# Antibody swaps against proteasome assembly chaperone 3

The target is proteasome assembly chaperone 3 from the yeast family Debaryomycetaceae, possibly a single domain of it. Its site combines a helical face with a neighbouring strand and loop, and the binder is an antibody Fv.

Target: MTHLIEEININGIDYTIVITFNSKAHSKAPMSIYINQQGNQEMGDYIYTISSYSTYLNNSTNNDQIKSLNQLLVKKFNVPIFLNISGDIGTTSNVELFRSIVDLVEHSKSN

Starting binder: VH: QVQLQESGPGLVEPSGTLSLTCAVSGGSKEYFRGWTWVRQTPGTGLEWIGEISYSGFTYYNPSLKSRVTISVDKSKNQFSLKLSSVIAADTAAYYCARSKSLSSSLAYWGQGTLVTVSS VL: DIQMTQSPSSLSASVGDRVSITCRASQNIYRNLNWYQQKPGKAPKLLINAASKLQSGVPSRVSGSGSGTDFTLTISSLQSEDFATYYCQQGFSYTWTFGQGTKVEIK

Computed backbone of the complex, before any changes:
């Protein structure tokens, strides 16, 4: 299992991103992604997605941004994904978050 | 420290292809957003040309998109710009640049290279 | 496409003066605003990212403020080495844009 812990800046706000995944080729093990605004102690939104089906483990923002993002991520990585976002990401687009996550995973495989 | 250096022909004929390479040295394992080209003229100031991300996502200035290709060779730590069908208005100083984080700010810049479009 | 408009286009000031340069975005860019300094014959230098986050090695007399559409770069006590052109740049969209620049001339 590979564990990434990185700091990212989104819209001038610092977050910690933790990504756990199996880098073995053809692995179907679930991926876990945690994005936390530094200093935030709330659970935030937490979702599990497999194929096209999603189940909220917590939904504190009462909107579907995290569901849409996790559907893109599952399509990209082709494994079930736990996604947790804790903090105010404002109107940061799902495309920006998607690109950042994909780039981090790809960057880690090149190291 | 990360250092960038542009290279390529300083003179290009009209309707030809402008081709530049940026060599990146000072090797770092830091994560960053991507590799960027910017150009500058006294009349237009700084103009963003485009970016290629680490995973290969490309983003181009809409006014140049039909003529621009940015690519990266990670094994050589080099990235490139091609601008086809050049005209006199493409005469500019060309800079390569890079972020030092996943932000959209450009922390590292090359010294710039002047490319003149003239016969 | 997000337009960035700087004001003024140029200014002249004396050493010790407080100067301010404004940058206005055509739409809400939150805090995704960067400031660069460029001296003649040199590449731009990043001063501030995320509207107000000062880069390492930049003197504390330089500061940035604002969010949304209106942003300000302030030099609290102008020094001779601050003679340069200053650019703002939005990094909110996938098609970045720069302001047209503000030339600061020291009398």
């Amino acid at each position: 299992m590979t564990h990434l812990i990185e700091e990212i800046n989104i819209n001038g706000i610092d977050y910690t991103i933790v990504i756990t995944f199996n880098s073995k080729a053809h692995s179907k093990a679930p991926m876990s992604i945690y994005i936390n605004q530094q200093g935030n102690q709330e659970m935030g939104d937490y979702i599990y997605t497999i194929s096209s089906y999603s189940t909220y483990l917590n939904n504190s923002t009462n909107n579907d941004q995290i569901k849409s993002l996790n559907q893109l991520l599952v399509k990209k990585f082709n494994v079930p994904i736990f996604l947790n976002i804790s903090g105010d990401i404002g109107t940061t687009s799902n495309v920006e978050l998607f690109r950042s996550i994909v780039d981090l995973v790809e960057h880690s495989k090149s190291n | 420290q990360v250092q960038l250096q542009e290279s390529g022909p300083g003179l290009v004929e009209p309707s030809g292809t402008l081709s530049l390479t940026c060599a990146v040295s000072g090797g770092s394992k830091e994560y960053f957003r991507g590799w960027t080209w910017v150009r500058q003229t006294p009349g237009t100031g700084l103009e963003w040309i485009g970016e290629i991300s680490y995973s290969g996502f490309t983003y181009y200035n809409p006014s140049l998109k039909s003529r621009v290709t940015i690519s990266v060779d990670k094994s050589k730590n080099q990235f490139s710009l091609k601008l086809s069908s050049v005209i006199a208005a493409d005469t500019a100083a060309y800079y390569c640049a890079r972020s030092k984080s996943l932000s959209s700010s450009l922390a590292y810049w090359g010294q710039g290279t002047l490319v003149t479009v003239s016969s | 496409d997000i337009q960035m408009t700087q004001s003024p286009s140029s200014l002249s000031a004396s050493v010790g003066d407080r100067v301010s340069i404004t940058c206005r975005a055509s739409q809400n860019i939150y805090r995704n605003l960067n400031w660069y300094q460029q001296k003649p014959g040199k590449a731009p230098k990043l001063l501030i990212n995320a509207a107000s986050k000062l880069q390492s090695g930049v003197p504390s007399r330089v500061s940035g403020s604002g969010s949304g559409t209106d942003f300000t770069l302030t030099i609290s006590s102008l020094q001779s080495e601050d003679f340069a052109t200053y650019y703002c740049q939005q990094g909110f969209s996938y098609t970045w844009t720069f302001g047209q620049g503000t030339k600061v001339e020291i009398k």

Numbering runs sequentially along each chain, not by an antibody scheme. All structures and binding effects here are computed, not observed.

## Heavy-chain p.Glu51Tyr, light-chain p.Asn32Phe

With these swaps, binding is expected to decrease relative to the starting design, which remains the current lead. Heavy-chain Glu51 forms a salt bridge with target Arg99, and light-chain Asn32 hydrogen-bonds to target Asn11. The aromatic replacements plausibly forfeit both polar pairings, though the variant cannot be placed reliably.

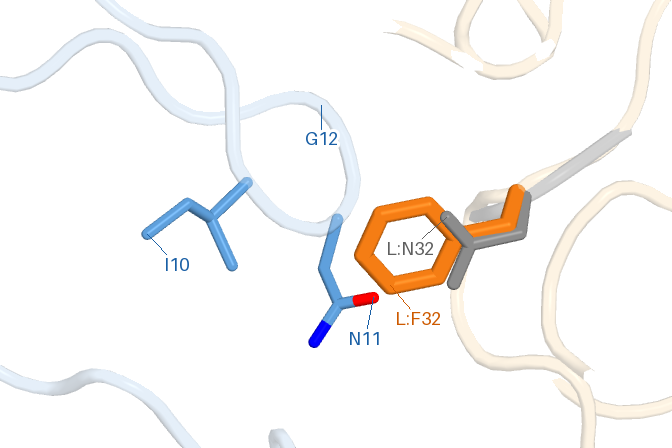
Light-chain p.Asn32Phe on the earlier pose near target Ile10, Asn11 and Gly12, with the old side chain gray, the new orange and the target blue. These views use one predicted model apiece and draw its polar contacts as dashes; the discussion ignores those that don't recur across predictions.

## Heavy-chain p.Tyr31Trp/p.Arg33Ser

This pair is expected to lower affinity. In CDR-H1, Tyr31 rests on target Glu6, Leu104 and His107, while Arg33 pairs with target Glu96 despite lying near Arg99. Tryptophan adds bulk and serine removes the charge; with no dependable pose, either could be responsible.

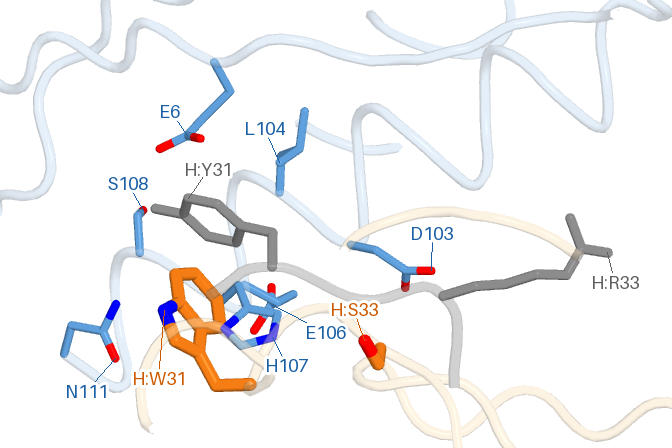
Heavy-chain p.Tyr31Trp/p.Arg33Ser on the earlier pose near target Glu6, Leu104 and His107.

## Heavy-chain p.Arg33Glu/p.Ser53His, light-chain p.Tyr30Asn/p.Arg31His

Modelling suggests that this variant loosens binding. Its placement is uncertain, but heavy-chain Glu33 could repel target Glu96, and His53 replaces a small hydrogen-bond partner of target Asp103. Light-chain Tyr30 packs against and hydrogen-bonds to target Thr91 in the current lead, whereas Arg31 only grazes target Asn11.

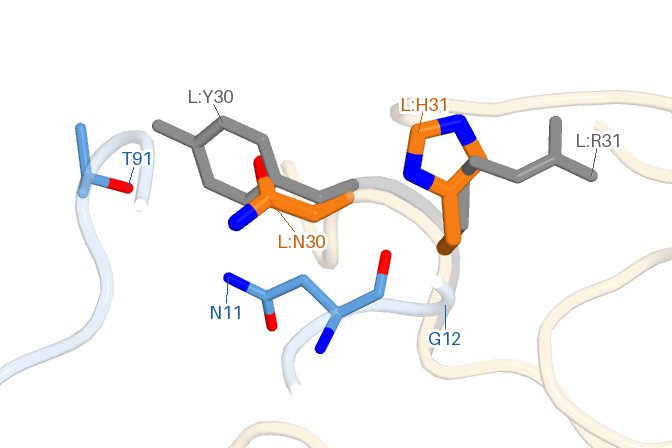
Light-chain p.Tyr30Asn/p.Arg31His on the earlier pose near target Asn11, Gly12 and Thr91.

## Heavy-chain p.Lys29Gly/p.Phe57Ala

These swaps weaken predicted affinity and leave the pose unresolved. Heavy-chain Lys29 hardly reaches target Asn111, but Phe57 in CDR-H2 covers target Arg99 and Val102. Losing that ring seems the likelier cost, although glycine could also loosen CDR-H1.

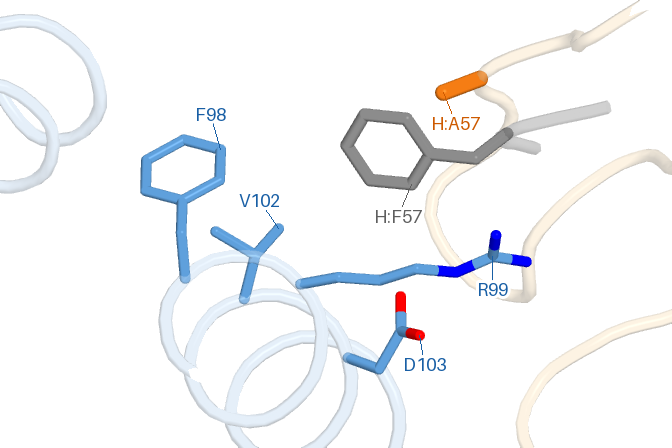
Heavy-chain p.Phe57Ala beside target Phe98, Arg99, Val102 and Asp103.

## Heavy-chain p.Glu51Tyr/p.Tyr59Trp, light-chain p.Tyr30Ser/p.Tyr94Ser

The computed call is weaker binding than the current lead, without a trustworthy pose. Heavy-chain Glu51 and Tyr59 both meet target Arg99. Light-chain Tyr30 lies on target Thr91, and Tyr94 packs and hydrogen-bonds along target Ser93, Val95 and Glu96. Trading those rings for serines while removing a salt bridge probably sacrifices too much.

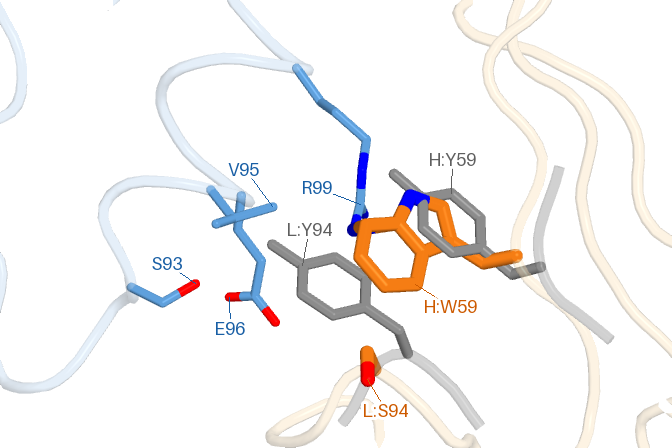
Light-chain p.Tyr94Ser and heavy-chain p.Tyr59Trp beside target Ser93, Val95, Glu96 and Arg99.

## Heavy-chain p.Ser55Pro/p.Leu102Ile

The resulting binder is predicted to be far looser than the current lead. Heavy-chain Ser55 hydrogen-bonds to target Asp103 through both backbone and side chain, and proline can donate neither bond. Leu102 in CDR-H3 nestles against target Ile8 and Leu104, where isoleucine's earlier branch may fit poorly. No reliable pose tests either idea.

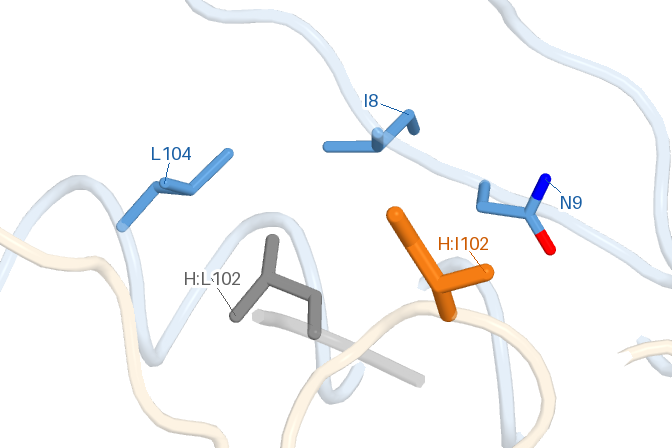
Heavy-chain p.Leu102Ile on the earlier pose near target Ile8, Asn9 and Leu104.

## Heavy-chain p.Phe32Pro/p.Tyr54Asn

Binding is expected to fall, and the docking is uncertain. Heavy-chain Phe32 and Tyr54 both lean on target His107, with Tyr54 also touching target Glu106 and hydrogen-bonding to Ser110. The smaller replacements probably leave this end of the helix uncovered.

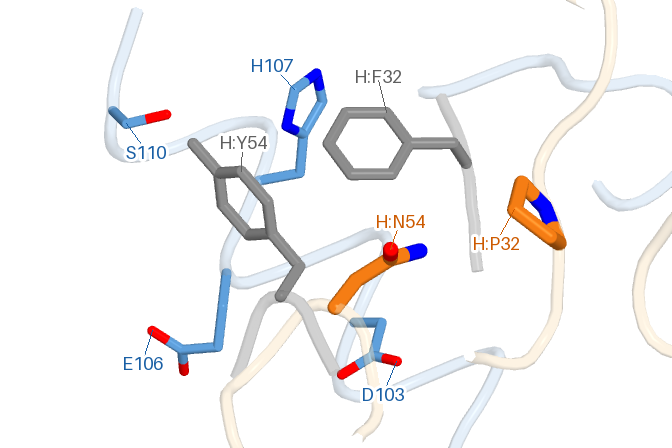
Heavy-chain p.Phe32Pro/p.Tyr54Asn beside target Asp103, Glu106, His107 and Ser110.

## Heavy-chain p.Tyr31Lys/p.Ser55Ile

This variant is expected to have lower affinity. Heavy-chain Lys31 brings charge to a position facing target Leu104, and Ile55 lacks the hydroxyl that serine offers target Asp103. Both are plausible penalties, though no firm pose emerges.

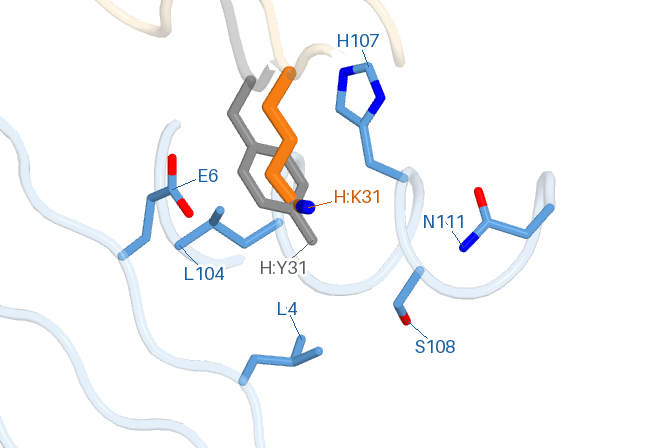
Heavy-chain p.Tyr31Lys beside target Glu6, Leu104 and His107.

## Light-chain p.Tyr30Arg/p.Phe92Leu

The modelled complex suggests tighter binding, and this variant becomes the current lead. Light-chain position 30 leaves target Thr91, with arginine instead packing against target Gly12 and hydrogen-bonding to its backbone. Leu92 settles against target Asn11, which phenylalanine only brushed. Heavy-chain Ser55 gains packing on target Asp103, while light-chain Tyr94 loses its packing on target Glu96. A closer fit to the target loop may explain the gain.

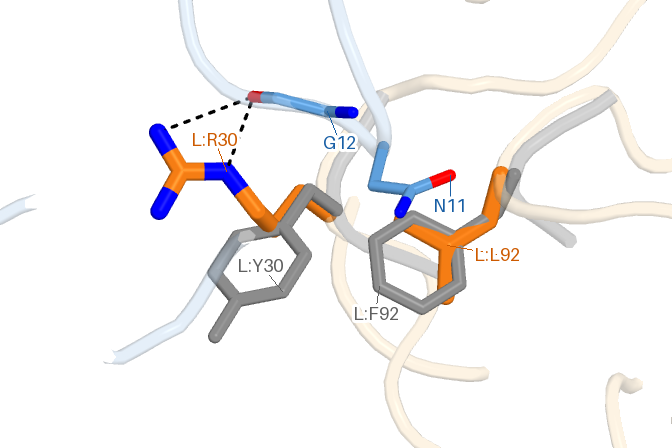
Light-chain p.Tyr30Arg/p.Phe92Leu near target Asn11 and Gly12, with the old binder laid onto the new pose.

## Heavy-chain p.Tyr31Phe/p.Tyr54Ala/p.Thr58Asp/p.Tyr59Phe

These swaps weaken predicted affinity, and the pose shifts. Heavy-chain Ala54 loses tyrosine's hold on target Glu106, His107 and Ser110, perhaps the main cost. Phe31 keeps target Leu104 and His107 but trades Glu6 and Ser108 for Asp103. Phe59 gains packing on target Val95 and Arg99, and position 58 stays out of contact. Heavy-chain Arg33 gains a salt bridge to target Glu96, evidently without compensating.

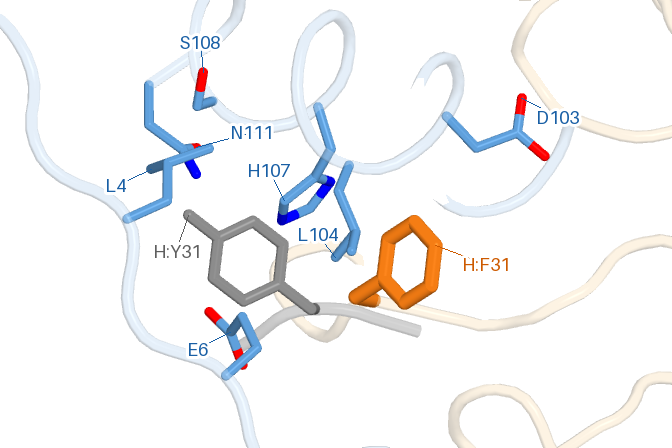
Heavy-chain p.Tyr31Phe beside target Glu6, Asp103, Leu104 and His107.

## Heavy-chain p.Tyr31Leu/p.Ser105Pro

The computed call is improved binding, and both swaps join the current lead. Heavy-chain Leu31 keeps target Glu6 and His107 but gives up Leu104 and Ser108, and light-chain Leu92 stops packing on target Asn11. Heavy-chain position 105 has no lasting target contact before or after. The contacts do not explain the gain; proline may stiffen CDR-H3.

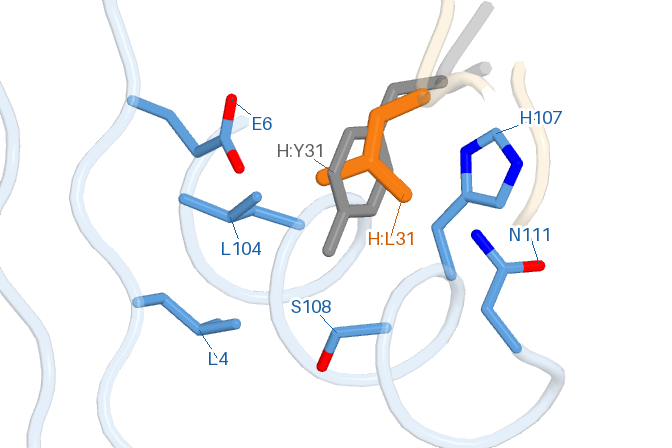
Heavy-chain p.Tyr31Leu beside target Glu6, Leu104, His107 and Ser108.

## Heavy-chain p.Leu31Thr, light-chain p.Leu92Gly

This variant is predicted to bind far more loosely than the current lead, with no dependable pose. Threonine offers less nonpolar surface where heavy-chain Leu31 meets target Glu6 and His107. Light-chain Leu92 now packs against target Gly12 and shares a backbone hydrogen bond with it, an arrangement that flexible glycine may not hold.

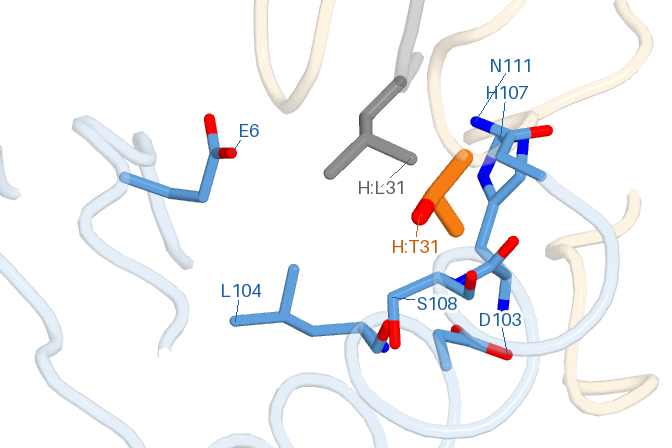
Heavy-chain p.Leu31Thr on the earlier pose near target Glu6, Leu104 and His107.

## Heavy-chain p.Phe32Met, light-chain p.Tyr94Asp

Binding is expected to decrease. Heavy-chain Met32 preserves the contact with target His107. Light-chain Tyr94, now resting on target Asn11, gives way to an aspartate near target Glu96, so repulsion is a likely cause. Heavy-chain contacts with target Glu6, Asp103 and Asn111 also recede, although light-chain Leu92 regains target Asn11.

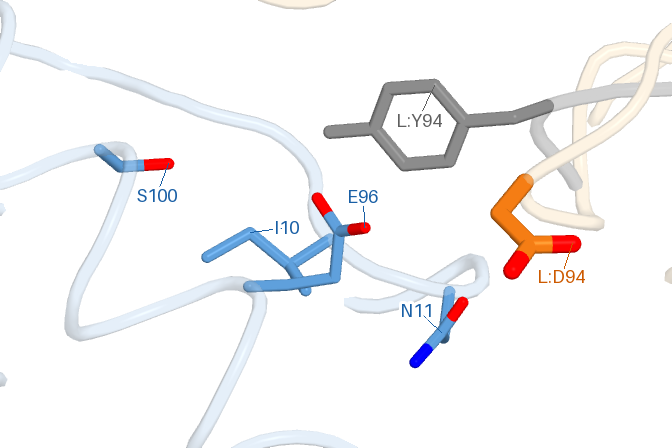
Light-chain p.Tyr94Asp beside target Ile10, Asn11, Glu96 and Ser100.

## Heavy-chain p.Leu31Tyr/p.Phe57Arg

This pair is expected to lower affinity sharply, and the pose is unresolved. Heavy-chain position 31, facing target Glu6 and His107, returns to a tyrosine that earlier leads accommodate. Suspicion therefore falls more on Arg57, which puts positive charge where phenylalanine covers target Arg99, Val102 and Asp103.

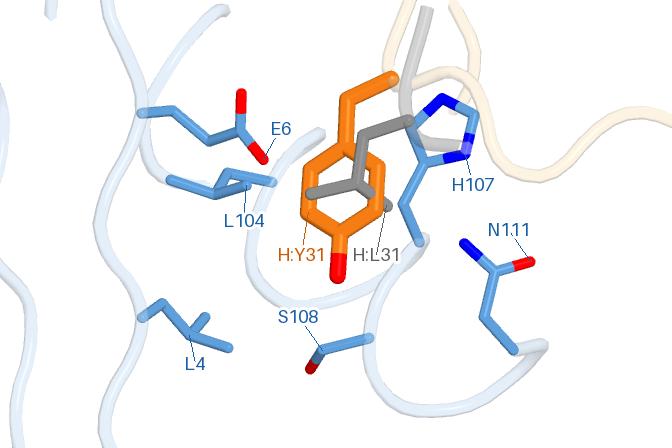
Heavy-chain p.Leu31Tyr beside target Glu6, Leu104 and His107.

## Heavy-chain p.Phe32Gln/p.Tyr54Asn

Modelling suggests much looser binding, without a reliable placement. Polar amides replace both heavy-chain rings on target His107, and asparagine is probably too short to reproduce Tyr54's contacts with target Glu106 and Ser110. Every replacement of Tyr54 fares worse, though none is tested alone.

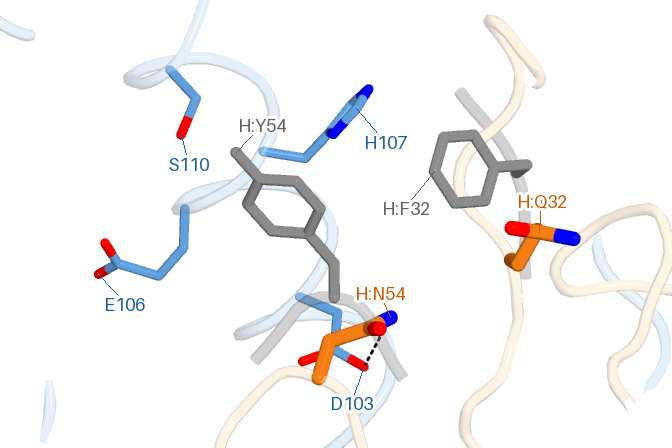
Heavy-chain p.Phe32Gln/p.Tyr54Asn beside target Asp103, Glu106, His107 and Ser110.

## Heavy-chain p.Glu30Lys/p.Ser104Thr/p.Leu106Phe, light-chain p.Thr95Pro

These swaps improve predicted affinity and all enter the current lead. Heavy-chain position 30 goes from skimming target His107 and Asn111 to skimming Glu6 and His107, where lysine may suit the nearby acid. The other swapped positions make no persistent target contact, so any benefit is probably indirect. Heavy-chain Leu31 moves from target Glu6 onto Asp103 and Leu104. The heavy-chain Lys29 backbone switches its hydrogen bond from target Asn111 to His107, which heavy-chain Phe32 releases.

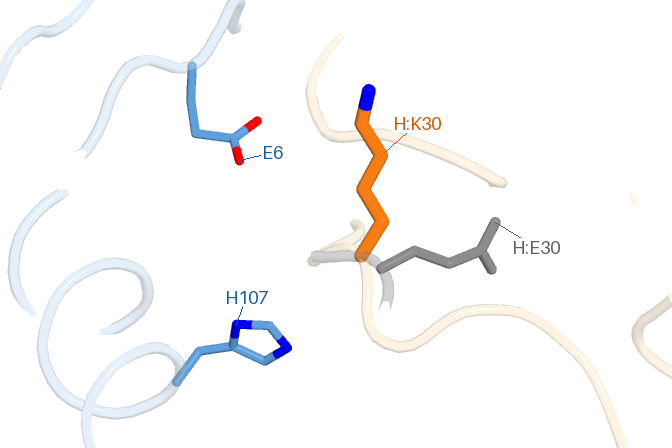
Heavy-chain p.Glu30Lys beside target Glu6 and His107.

## Heavy-chain p.Leu31Met/p.Ser53Pro

The computed call is greatly weakened binding, with an uncertain pose. Heavy-chain Pro53 cannot supply serine's hydrogen bond to target Asp103 and may distort CDR-H2. Methionine is the milder change, but may fit target Asp103, Leu104 and His107 less snugly than leucine.

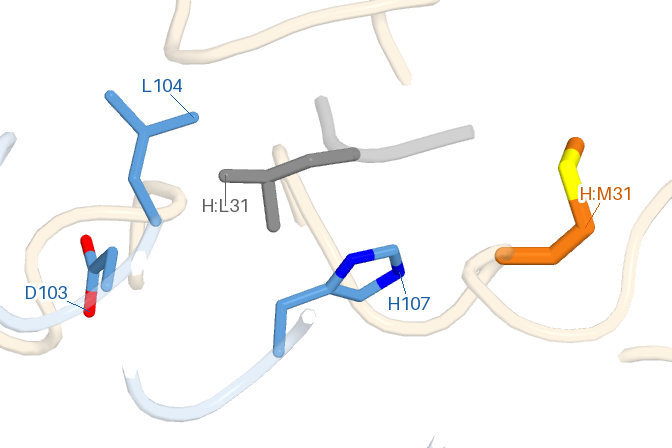
Heavy-chain p.Leu31Met on the earlier pose near target Asp103, Leu104 and His107.

## The resulting design and what the target favors

The best design carries heavy-chain p.Glu30Lys/p.Tyr31Leu/p.Ser104Thr/p.Ser105Pro/p.Leu106Phe and light-chain p.Tyr30Arg/p.Phe92Leu/p.Thr95Pro. It is predicted to bind far better than the start, with a confidently modelled interface.

Final binder: VH: QVQLQESGPGLVEPSGTLSLTCAVSGGSKKLFRGWTWVRQTPGTGLEWIGEISYSGFTYYNPSLKSRVTISVDKSKNQFSLKLSSVIAADTAAYYCARSKSLSTPFAYWGQGTLVTVSS VL: DIQMTQSPSSLSASVGDRVSITCRASQNIRRNLNWYQQKPGKAPKLLINAASKLQSGVPSRVSGSGSGTDFTLTISSLQSEDFATYYCQQGLSYPWTFGQGTKVEIK

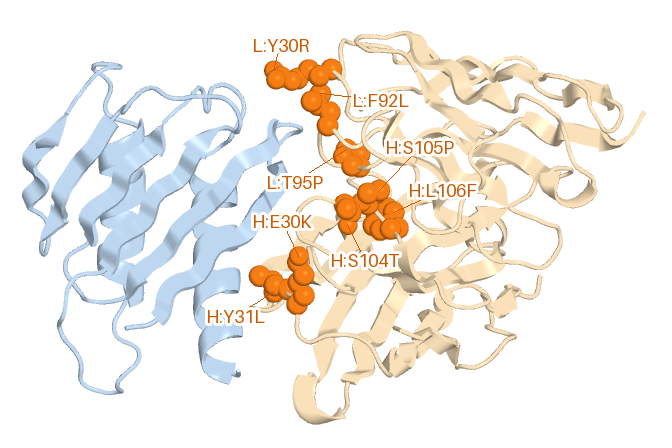
The final complex, with the target pale blue, the binder pale orange and side chains that differ from the start as orange spheres.

Along the target helix, the predictions favor small hydrogen-bond donors, heavy-chain Ser53 and Ser55, at target Asp103. Around them they favor aromatic cover: heavy-chain Tyr54 over target Glu106 and His107, and Phe57 over target Arg99 and Val102. Heavy-chain Leu31 and Leu102 provide nonpolar packing on target Leu104, with Leu102 also reaching target Ile8.

Along the strand and loop, the predictions favor polar and backbone pairing. Heavy-chain Arg33, the heavy-chain Leu102 backbone and light-chain Asn32 hydrogen-bond to target Asn9, while light-chain Asn32 and Leu92 engage the backbone of target Gly12.

Because every swap is tested in combination, individual rules remain inferences. The predictions argue against proline or bulk at heavy-chain 53 and 55, smaller side chains at heavy-chain 54 and 57, glycine at light-chain 92, and new like charges facing target Glu96 or Arg99.